The target is a peptidyl-prolyl cis-trans isomerase: MSQARSGNTVRIHYTGRLADGTVFDSSDGKAPLEFTLGESQVIPGFEEAVTGMEPGQESTVTIPSDRAYGAHKSELVFDVPRAQFPEDLDPQVGQQLQMTNGDQTAVVTVAEVQDGSVKLDANHPLAGKDLTFDIALVEVS

The starting binder is a 115-residue nanobody: QLQLVESGGGLVQAGGSMRLSCAASRNIFFRSMGWHRQAPGKQRELVAKIEDKDIDYADSVKGRFTISRDNTKNTVYLQMNSLKVEDTAVYYCAAESYLGRGLYWGQGTQVTVSS

A model of the two together, with the target as the first chain:
């Protein structure tokens, strides 16, 4: 009757956290998230965690990065001389900066600030991160 | 309960600059944060958005406005330069989580550009 399976539509409450305690997503204060299993509407690791749950069940799962947003790629980390930064910009670790190349605009994150250079990271913000979810299954239909 | 709180609005002369800030009341790393605006009698429109590795600007503000984000402070900024009277509007902060549907909205901050 009640176990969530591929083809079912589920309604869940959840909170997603990173290892450092950062919350990156939550249904807190919102209606339950609704999606259909087997239709790739959420990341595969999350879908696998919900499959087999029954309404009323709660679970805490950690989804490794290779089943979430993928591996962190070291080739997308690079150094930029401080001289190339605007004079009034003081980059801080964790800031996202806009980089422009012709008509293309991309976002990079400041990974490290050094004398004379800044290390920038062009990876997806969640690349290489394990995702921990607290999940409460509300409904299967 | 999660709230987005805007600051930095006010009155500025045409040609001037203004910086808006928006902080979330909880330390949540959103997939997207951005700004919308609504002028009197008009529909709310996207101004600028950072989503993952991408930035999107409305054509009317390209080259004049710059969006940026500080992940450690869970704050998004809008630097508005070369302001025009038509930029007068209520500016709303908006954010979207990775799995959730729909946007979180701030209460809005008034920006008034005088000639």
């Amino acid at each position: 009757m009640s176990q969530a399976r591929s083809g079912n539509t589920v309604r869940i409450h959840y909170t997603g956290r990173l290892a450092d305690g950062t919350v990156f997503d939550s249904s807190d204060g919102k209606a339950p998230l609704e999606f259909t299993l087997g239709e790739s509407q959420v990341i595969p690791g999350f879908e696998e965690a919900v499959t087999g749950m029954e309404p009323g069940q709660e679970s805490t799962v950690t989804i490794p990065s290779d089943r979430a947003y993928g591996a962190h790629k070291s080739e997308l980390v690079f150094d930029v001389p401080r001289a190339q930064f605007p004079e009034d910009l003081d980059p801080q670790v964790g800031q996202q900066l806009q980089m422009t190349n012709g008509d293309q605009t991309a976002v990079v994150t400041v990974a490290e600030v050094q004398d004379g250079s800044v290390k920038l990271d062009a990876n997806h913000p969640l690349a290489g991160k394990d995702l921990t979810f607290d999940i409460a299954l509300v409904e299967v239909s | 309960q999660l709230q987005l709180v805007e600051s930095g609005g006010g009155l500025v002369q045409a040609g001037g600059s203004m910086r808006l800030s928006c902080a979330a009341s909880r330390n949540i790393f959103f997939r997207s944060m951005g700004w919308h605006r609504q002028a009197p009698g008009k529909q709310r429109e996207l101004v600028a958005k950072i989503e993952d590795k991408d930035i999107d600007y409305a054509d009317s503000v390209k080259g004049r406005f710059t969006i940026s984000r500080d992940n450690t402070k869970n704050t998004v900024y809008l630097q508005m330069n070369s302001l025009k009277v038509e930029d007068t509007a209520v500016y709303y902060c908006a954010a979207e989580s990775y799995l959730g549907r729909g946007l979180y909205w701030g209460q809005g901050t008034q920006v008034t550009v005088s000639s």

The site has three main parts. The binder's CDR1 loop lies along the target strand carrying V23 and F24. CDR3 reaches a hydrophobic patch around target Y14, L33 and F133, while CDR2 and the nearby framework meet target Q96, Q98, V107 and H124. Residues are numbered sequentially along each chain, rather than by an antibody scheme. All structures and outcomes here are computed, and none has been checked by experiment.

Design 1 makes F29Y and Y98I in the starting binder, our first baseline. Both original rings rest against target F24 and L126, and Y98 also reaches target Y69 and H124. True or false: these changes would boost affinity?

Prediction: False; computed affinity falls sharply. The binder cannot be placed reliably, so there are no new contacts to read. Losing a ring at 98 or adding a hydroxyl at 29 could each disturb this largely hydrophobic cluster.

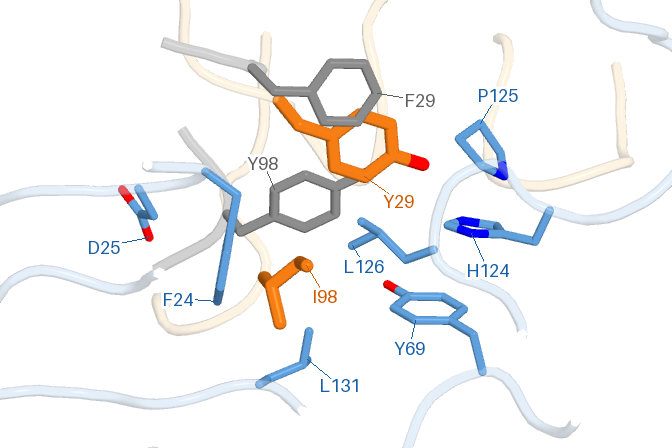
Binder changes F29Y and Y98I, with old side chains gray, new ones orange, and target residues including F24, Y69 and L126 blue. Only one of the repeated predictions is pictured each time, with dashes for its possible hydrogen bonds; the description keeps to bonds found in a majority of the models.

Design 2 pairs I28F with F29I. Binder I28 touches target V23 and F24, while F29 forms a backbone hydrogen bond to that same valine. What is the expected effect on binding?

Prediction: Binding is expected to improve, and this becomes the baseline. F28 extends its reach to target D25, I29 keeps the backbone bond, and binder N27 gains hydrogen bonds to target T22 and V23. A closer fit along this strand may outweigh the hydrogen bonds lost from CDR2.

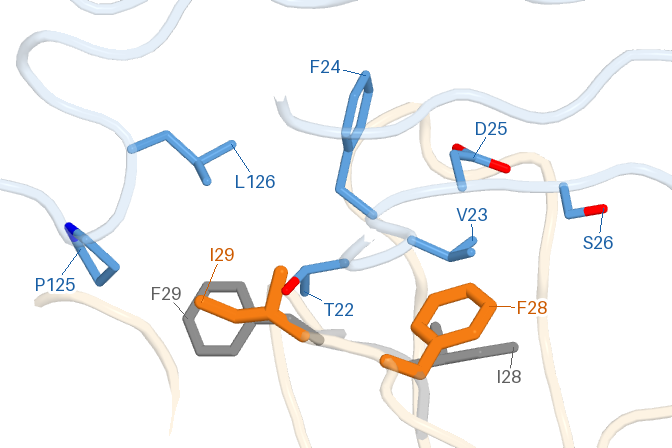
I28F and F29I beside target T22 through S26, P125 and L126.

Design 3 brings G102Y and L103P to CDR3, where G102 only grazes target D25 and L103 hardly reaches target K30. In which direction does affinity shift?

Prediction: Upward, by a large predicted margin, and both changes carry forward. Y102 lies against target Y14, S26, S27 and K30 and hydrogen-bonds to the backbone of A31 and L33. P103 makes a backbone bond to target K30. The tyrosine plausibly fills space that glycine leaves empty, though the proline may contribute too.

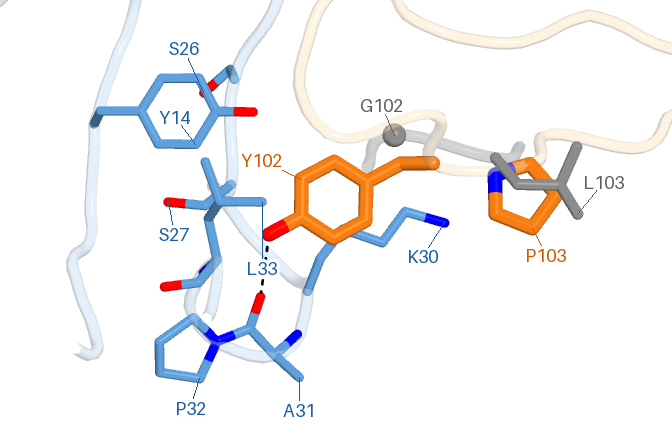
G102Y and L103P with target Y14, S26, S27 and K30 through L33.

Design 4 combines N27V and G100S. Binder N27 hydrogen-bonds to target T22 and V23, and the backbone of G100 bonds to target Y14 and D25. How does binding shift, if at all?

Prediction: Modelled binding shifts far downward, and no trustworthy arrangement emerges. Valine cannot make asparagine's side-chain hydrogen bonds, and serine may crowd a spot suited to glycine.

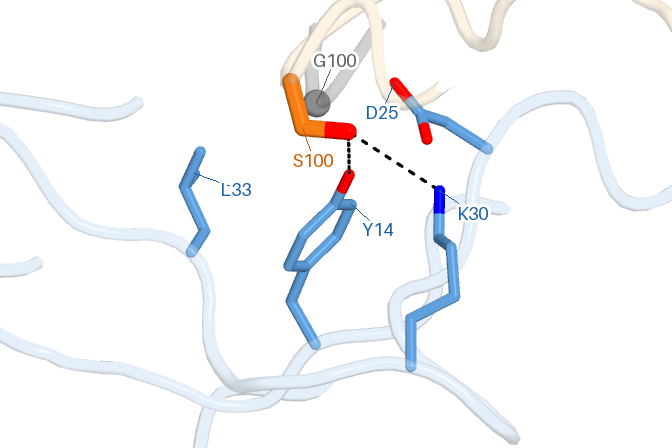
G100S among target Y14, D25, K30 and L33.

Design 5 makes F28I and I55P. Binder F28 covers target V23, F24 and D25, while I55, in CDR2, leans on target Q98 and V107. How does the pair change affinity?

Prediction: It is expected to lower it greatly. The binder's position is uncertain, but isoleucine offers less surface than phenylalanine, and proline could distort the CDR2 backbone.

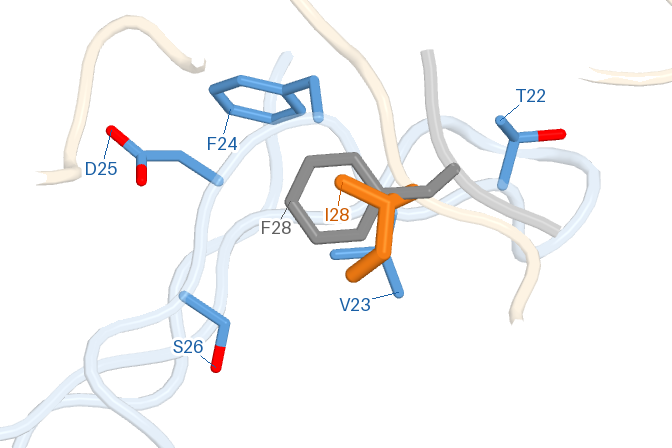
F28I laid onto the baseline's pose, beside target T22 through S26.

Design 6 tries F28T with D54M, replacing the same ring and a CDR2 aspartate that just brushes target V107. True or false: affinity goes up?

Prediction: False; predicted affinity drops steeply. T28 keeps only a faint contact with target V23, and M54 is as peripheral as the aspartate. Lost packing at 28 looks the likelier cause.

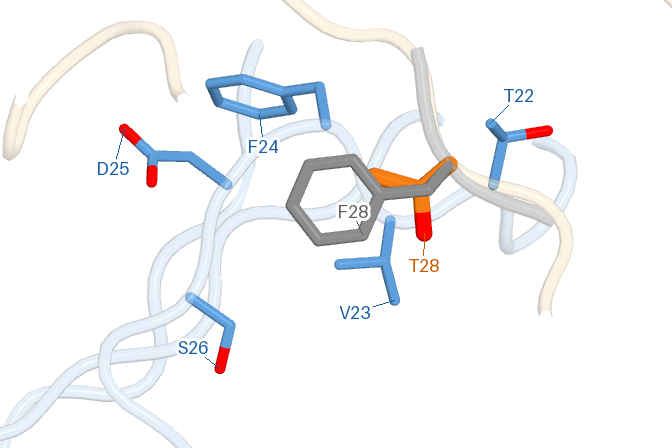
F28T alongside target T22 through S26.

Design 7 combines F28I, I29R and K53G. Binder F28 lies along the target strand, I29 touches target T22, F24 and L126, and K53 meets target H124. What should we expect for binding?

Prediction: Much weaker computed binding, with no dependable placement. One possible reason is that arginine brings a charge to a hydrophobic surface while the other changes remove packing.

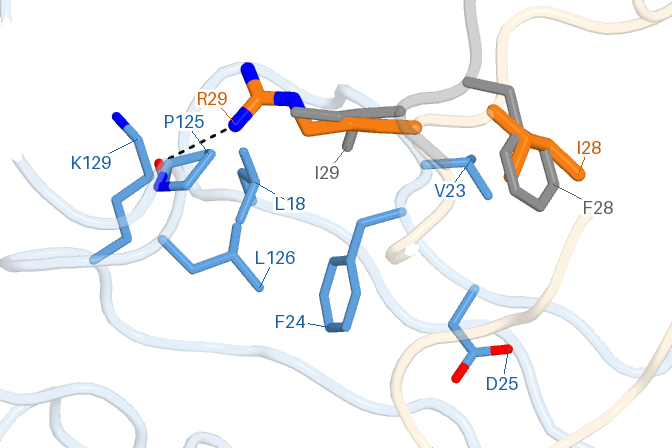
F28I and I29R near target V23, F24, P125 and L126.

Design 8 makes D52Y and Y102T. Binder D52 hydrogen-bonds to target H124, and Y102 sits between target Y14 and the K30 loop. Which way does affinity move?

Prediction: Downward; modelled affinity drops. Y52 bonds to the backbone of target A122 and H124 and contacts N123 and P125, but T102 offers only a backbone bond to target K30. The gains at 52 apparently fail to cover the losses at 102 and elsewhere.

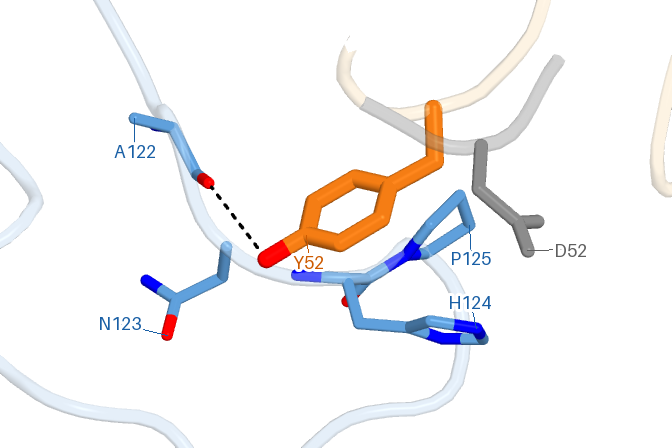
D52Y next to target A122 through P125.

Design 9 brings I29F, K53W and P103E. Binder I29 contacts target T22, F24 and L126, K53 rests on target H124, and the P103 backbone bonds to target K30. Does binding shift, and if so, how?

Prediction: Computed binding shifts upward, and all three changes enter the baseline. F29 spans target F24, P125 and L126, W53 keeps the H124 contact and adds a backbone bond to target V107, and E103 preserves the K30 bond. Binder L99 also picks up target V42 and F46. Better seating of the loops is plausible, but no single change can take the credit.

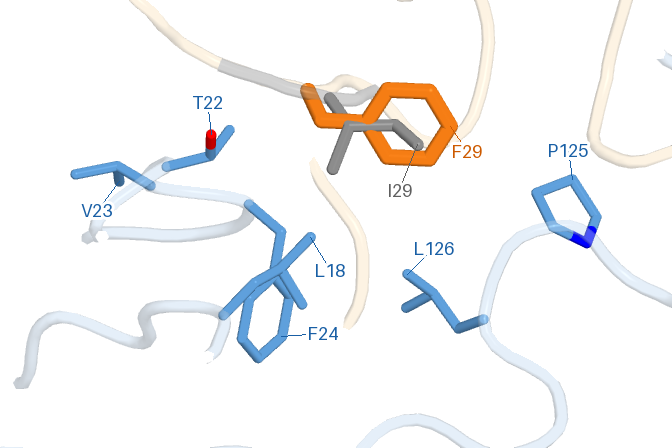
I29F with target T22, V23, F24, P125 and L126.

Design 10 pairs F28I with D54T. Binder F28 still spans target V23 through D25, and D54 only skims target V107. What happens to affinity?

Prediction: It is predicted to fall a long way. I28 holds target V23 and F24 but misses D25, and binder N27 loses its bond to target T22. T54 remains marginal, which suggests that the ring at 28 helps position CDR1.

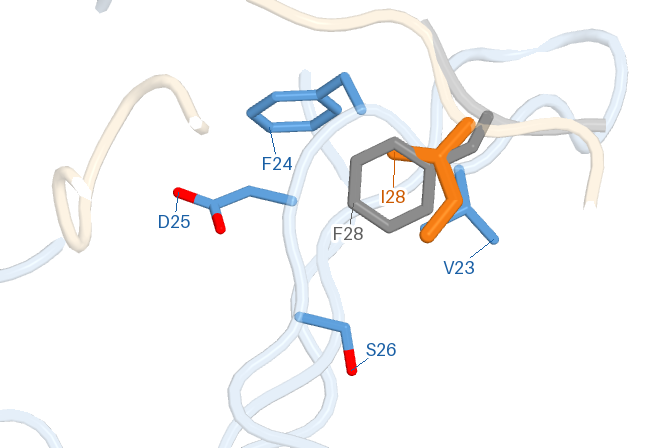
F28I beside target V23 through S26.

Design 11 makes N27I, E103Q and Y104D. Binder N27 bonds to target T22, while the E103 backbone and Y104 both engage target K30. True or false: this set raises affinity?

Prediction: False; computed affinity is far lower. I27 contacts target F24 instead, Q103 has no stable partner, and D104 forms a salt bridge with target K30. That charge pair seems a poor trade for the lost hydrogen bonds and aromatic packing.

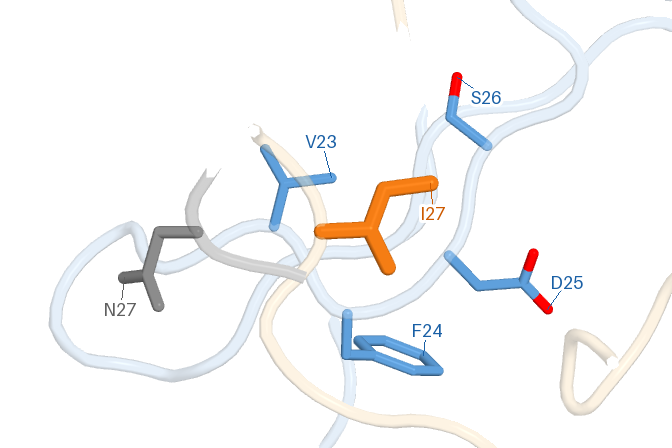
N27I near target V23 through S26, with the old binder laid onto the new pose.

Design 12 combines D52L and Y104P. Binder D52 bonds to target H124 and, through its backbone, to target Q96, while Y104 lies against target K30. What effect on binding is expected?

Prediction: Binding is expected to diminish greatly, and the complex has no reliable geometry. Leucine cannot supply the side-chain hydrogen bond, and proline may strain the end of CDR3.

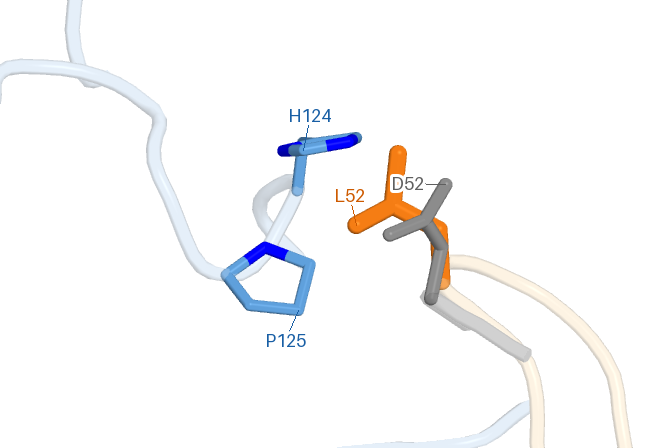
D52L laid onto the baseline's pose, near target H124 and P125.

Design 13 tries D52Y with Y102F. Binder D52 engages target Q96 and H124, and Y102 bonds to the target backbone at A31 and L33. Where does affinity head?

Prediction: Downward; predicted affinity declines. The binder adopts a different pose, with Y52 only brushing target V107 and A122 and F102 making no consistent contact. The missing hydroxyl at 102 may matter, though the second change and the altered pose blur that reading.

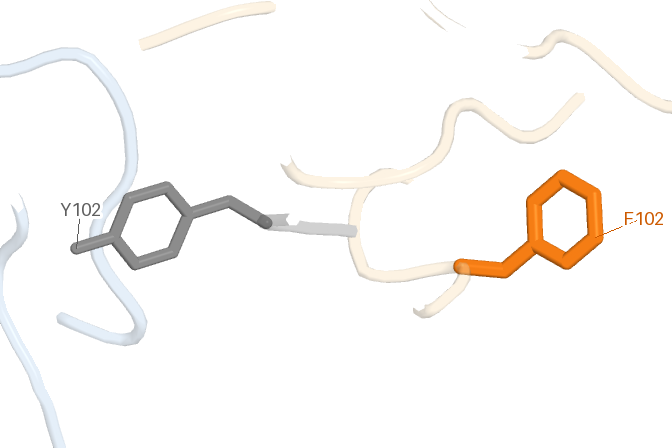
Y102F, with the old binder laid onto the new pose.

Design 14 makes N27S, I55N and Y102Q. Binder N27 bonds to target T22, I55 touches target Q98 and V107, and Y102 nestles between target Y14 and the K30 loop. How does binding respond?

Prediction: Modelled binding weakens. N55 hydrogen-bonds to target Q98 and Q102 to target Y14, while S27 scarcely reaches the strand. The new polar contacts probably do not replace the packing and bonds given up.

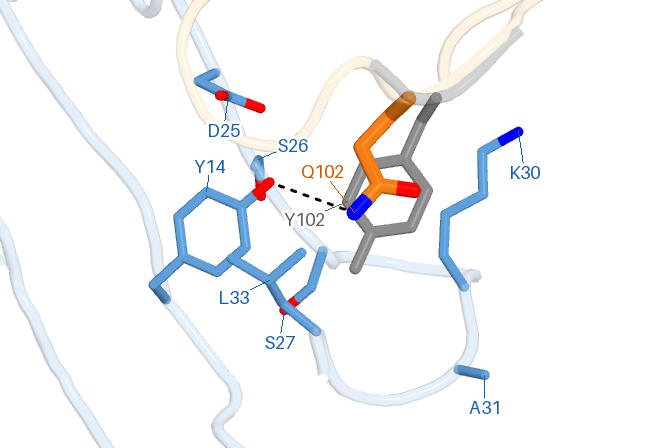
Y102Q among target Y14, S26, S27, K30 and L33.

Design 15 pairs F28P with Y102R, exchanging the ring on target V23 through D25 and the ring beside target Y14. How does this alter affinity?

Prediction: It is predicted to lower it severely. No credible binding arrangement appears, perhaps because CDR1 and CDR3 each lose an aromatic contact at once.

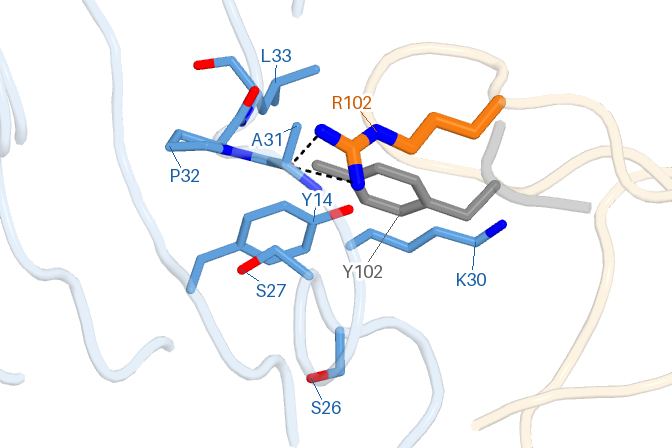
Y102R with target Y14, S26, S27 and K30 through L33.

Design 16 combines W53V, Y102G and E103D. Binder W53 engages target V107 and H124, Y102 contacts target Y14 and the K30 loop, and the E103 backbone bonds to target K30. True or false: affinity would rise?

Prediction: False; computed affinity goes down. V53 and G102 make only glancing contacts, and D103 has no lasting one. The smaller side chains likely leave gaps.

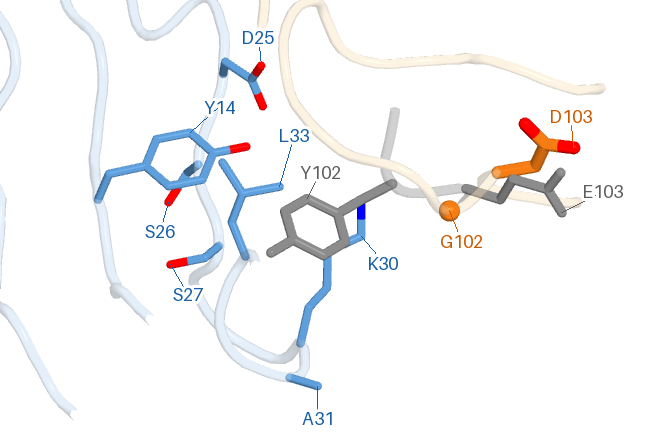
Y102G and E103D near target Y14, D25, K30 and L33.

The best of the series is design 9, which is predicted to bind far better than the start. Its net changes are I28F, K53W, G102Y and L103E.

Its sequence is: QLQLVESGGGLVQAGGSMRLSCAASRNFFFRSMGWHRQAPGKQRELVAKIEDWDIDYADSVKGRFTISRDNTKNTVYLQMNSLKVEDTAVYYCAAESYLGRYEYWGQGTQVTVSS

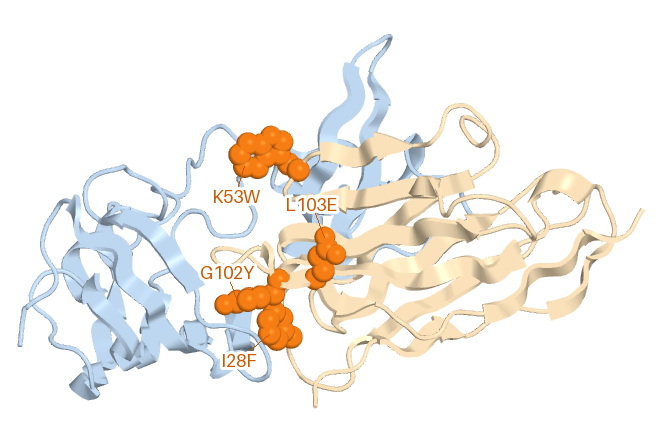
The whole final complex, with the target pale blue, the binder pale orange and side chains that differ from the start as orange spheres.

The predictions favor a binder that combines aromatic packing with hydrogen bonds to the target's backbone. Along target T22 to D25, that means a hydrogen-bonding asparagine at binder position 27 and phenylalanines at 28 and 29, although isoleucine is workable at 29. In CDR3, it means Y98 against target F24 and L126, a hydrophobic L99 in the patch around target F133, a compact G100, and Y104 on target K30. Binder position 102 favors tyrosine, whose ring and hydroxyl can both engage the target. At 103 the contact runs through the backbone, and both proline and glutamate appear in improved designs.

In CDR2, the favored set is a polar D52 and a bulky W53 at target H124, with a hydrophobic I55 and a hydrogen-bonding Y57 at target Q98. Binder framework residues R69 and N71 add backbone bonds to target Q96 and G94, though, like Y57 and L99, they are never varied.

Since every design carries several changes, these preferences are inferences. With that caution, the predictions argue against removing the rings at 28, 98 or 102, putting a charge at 29, placing proline at 28, 55 or 104, or trading broad packing for an isolated polar contact.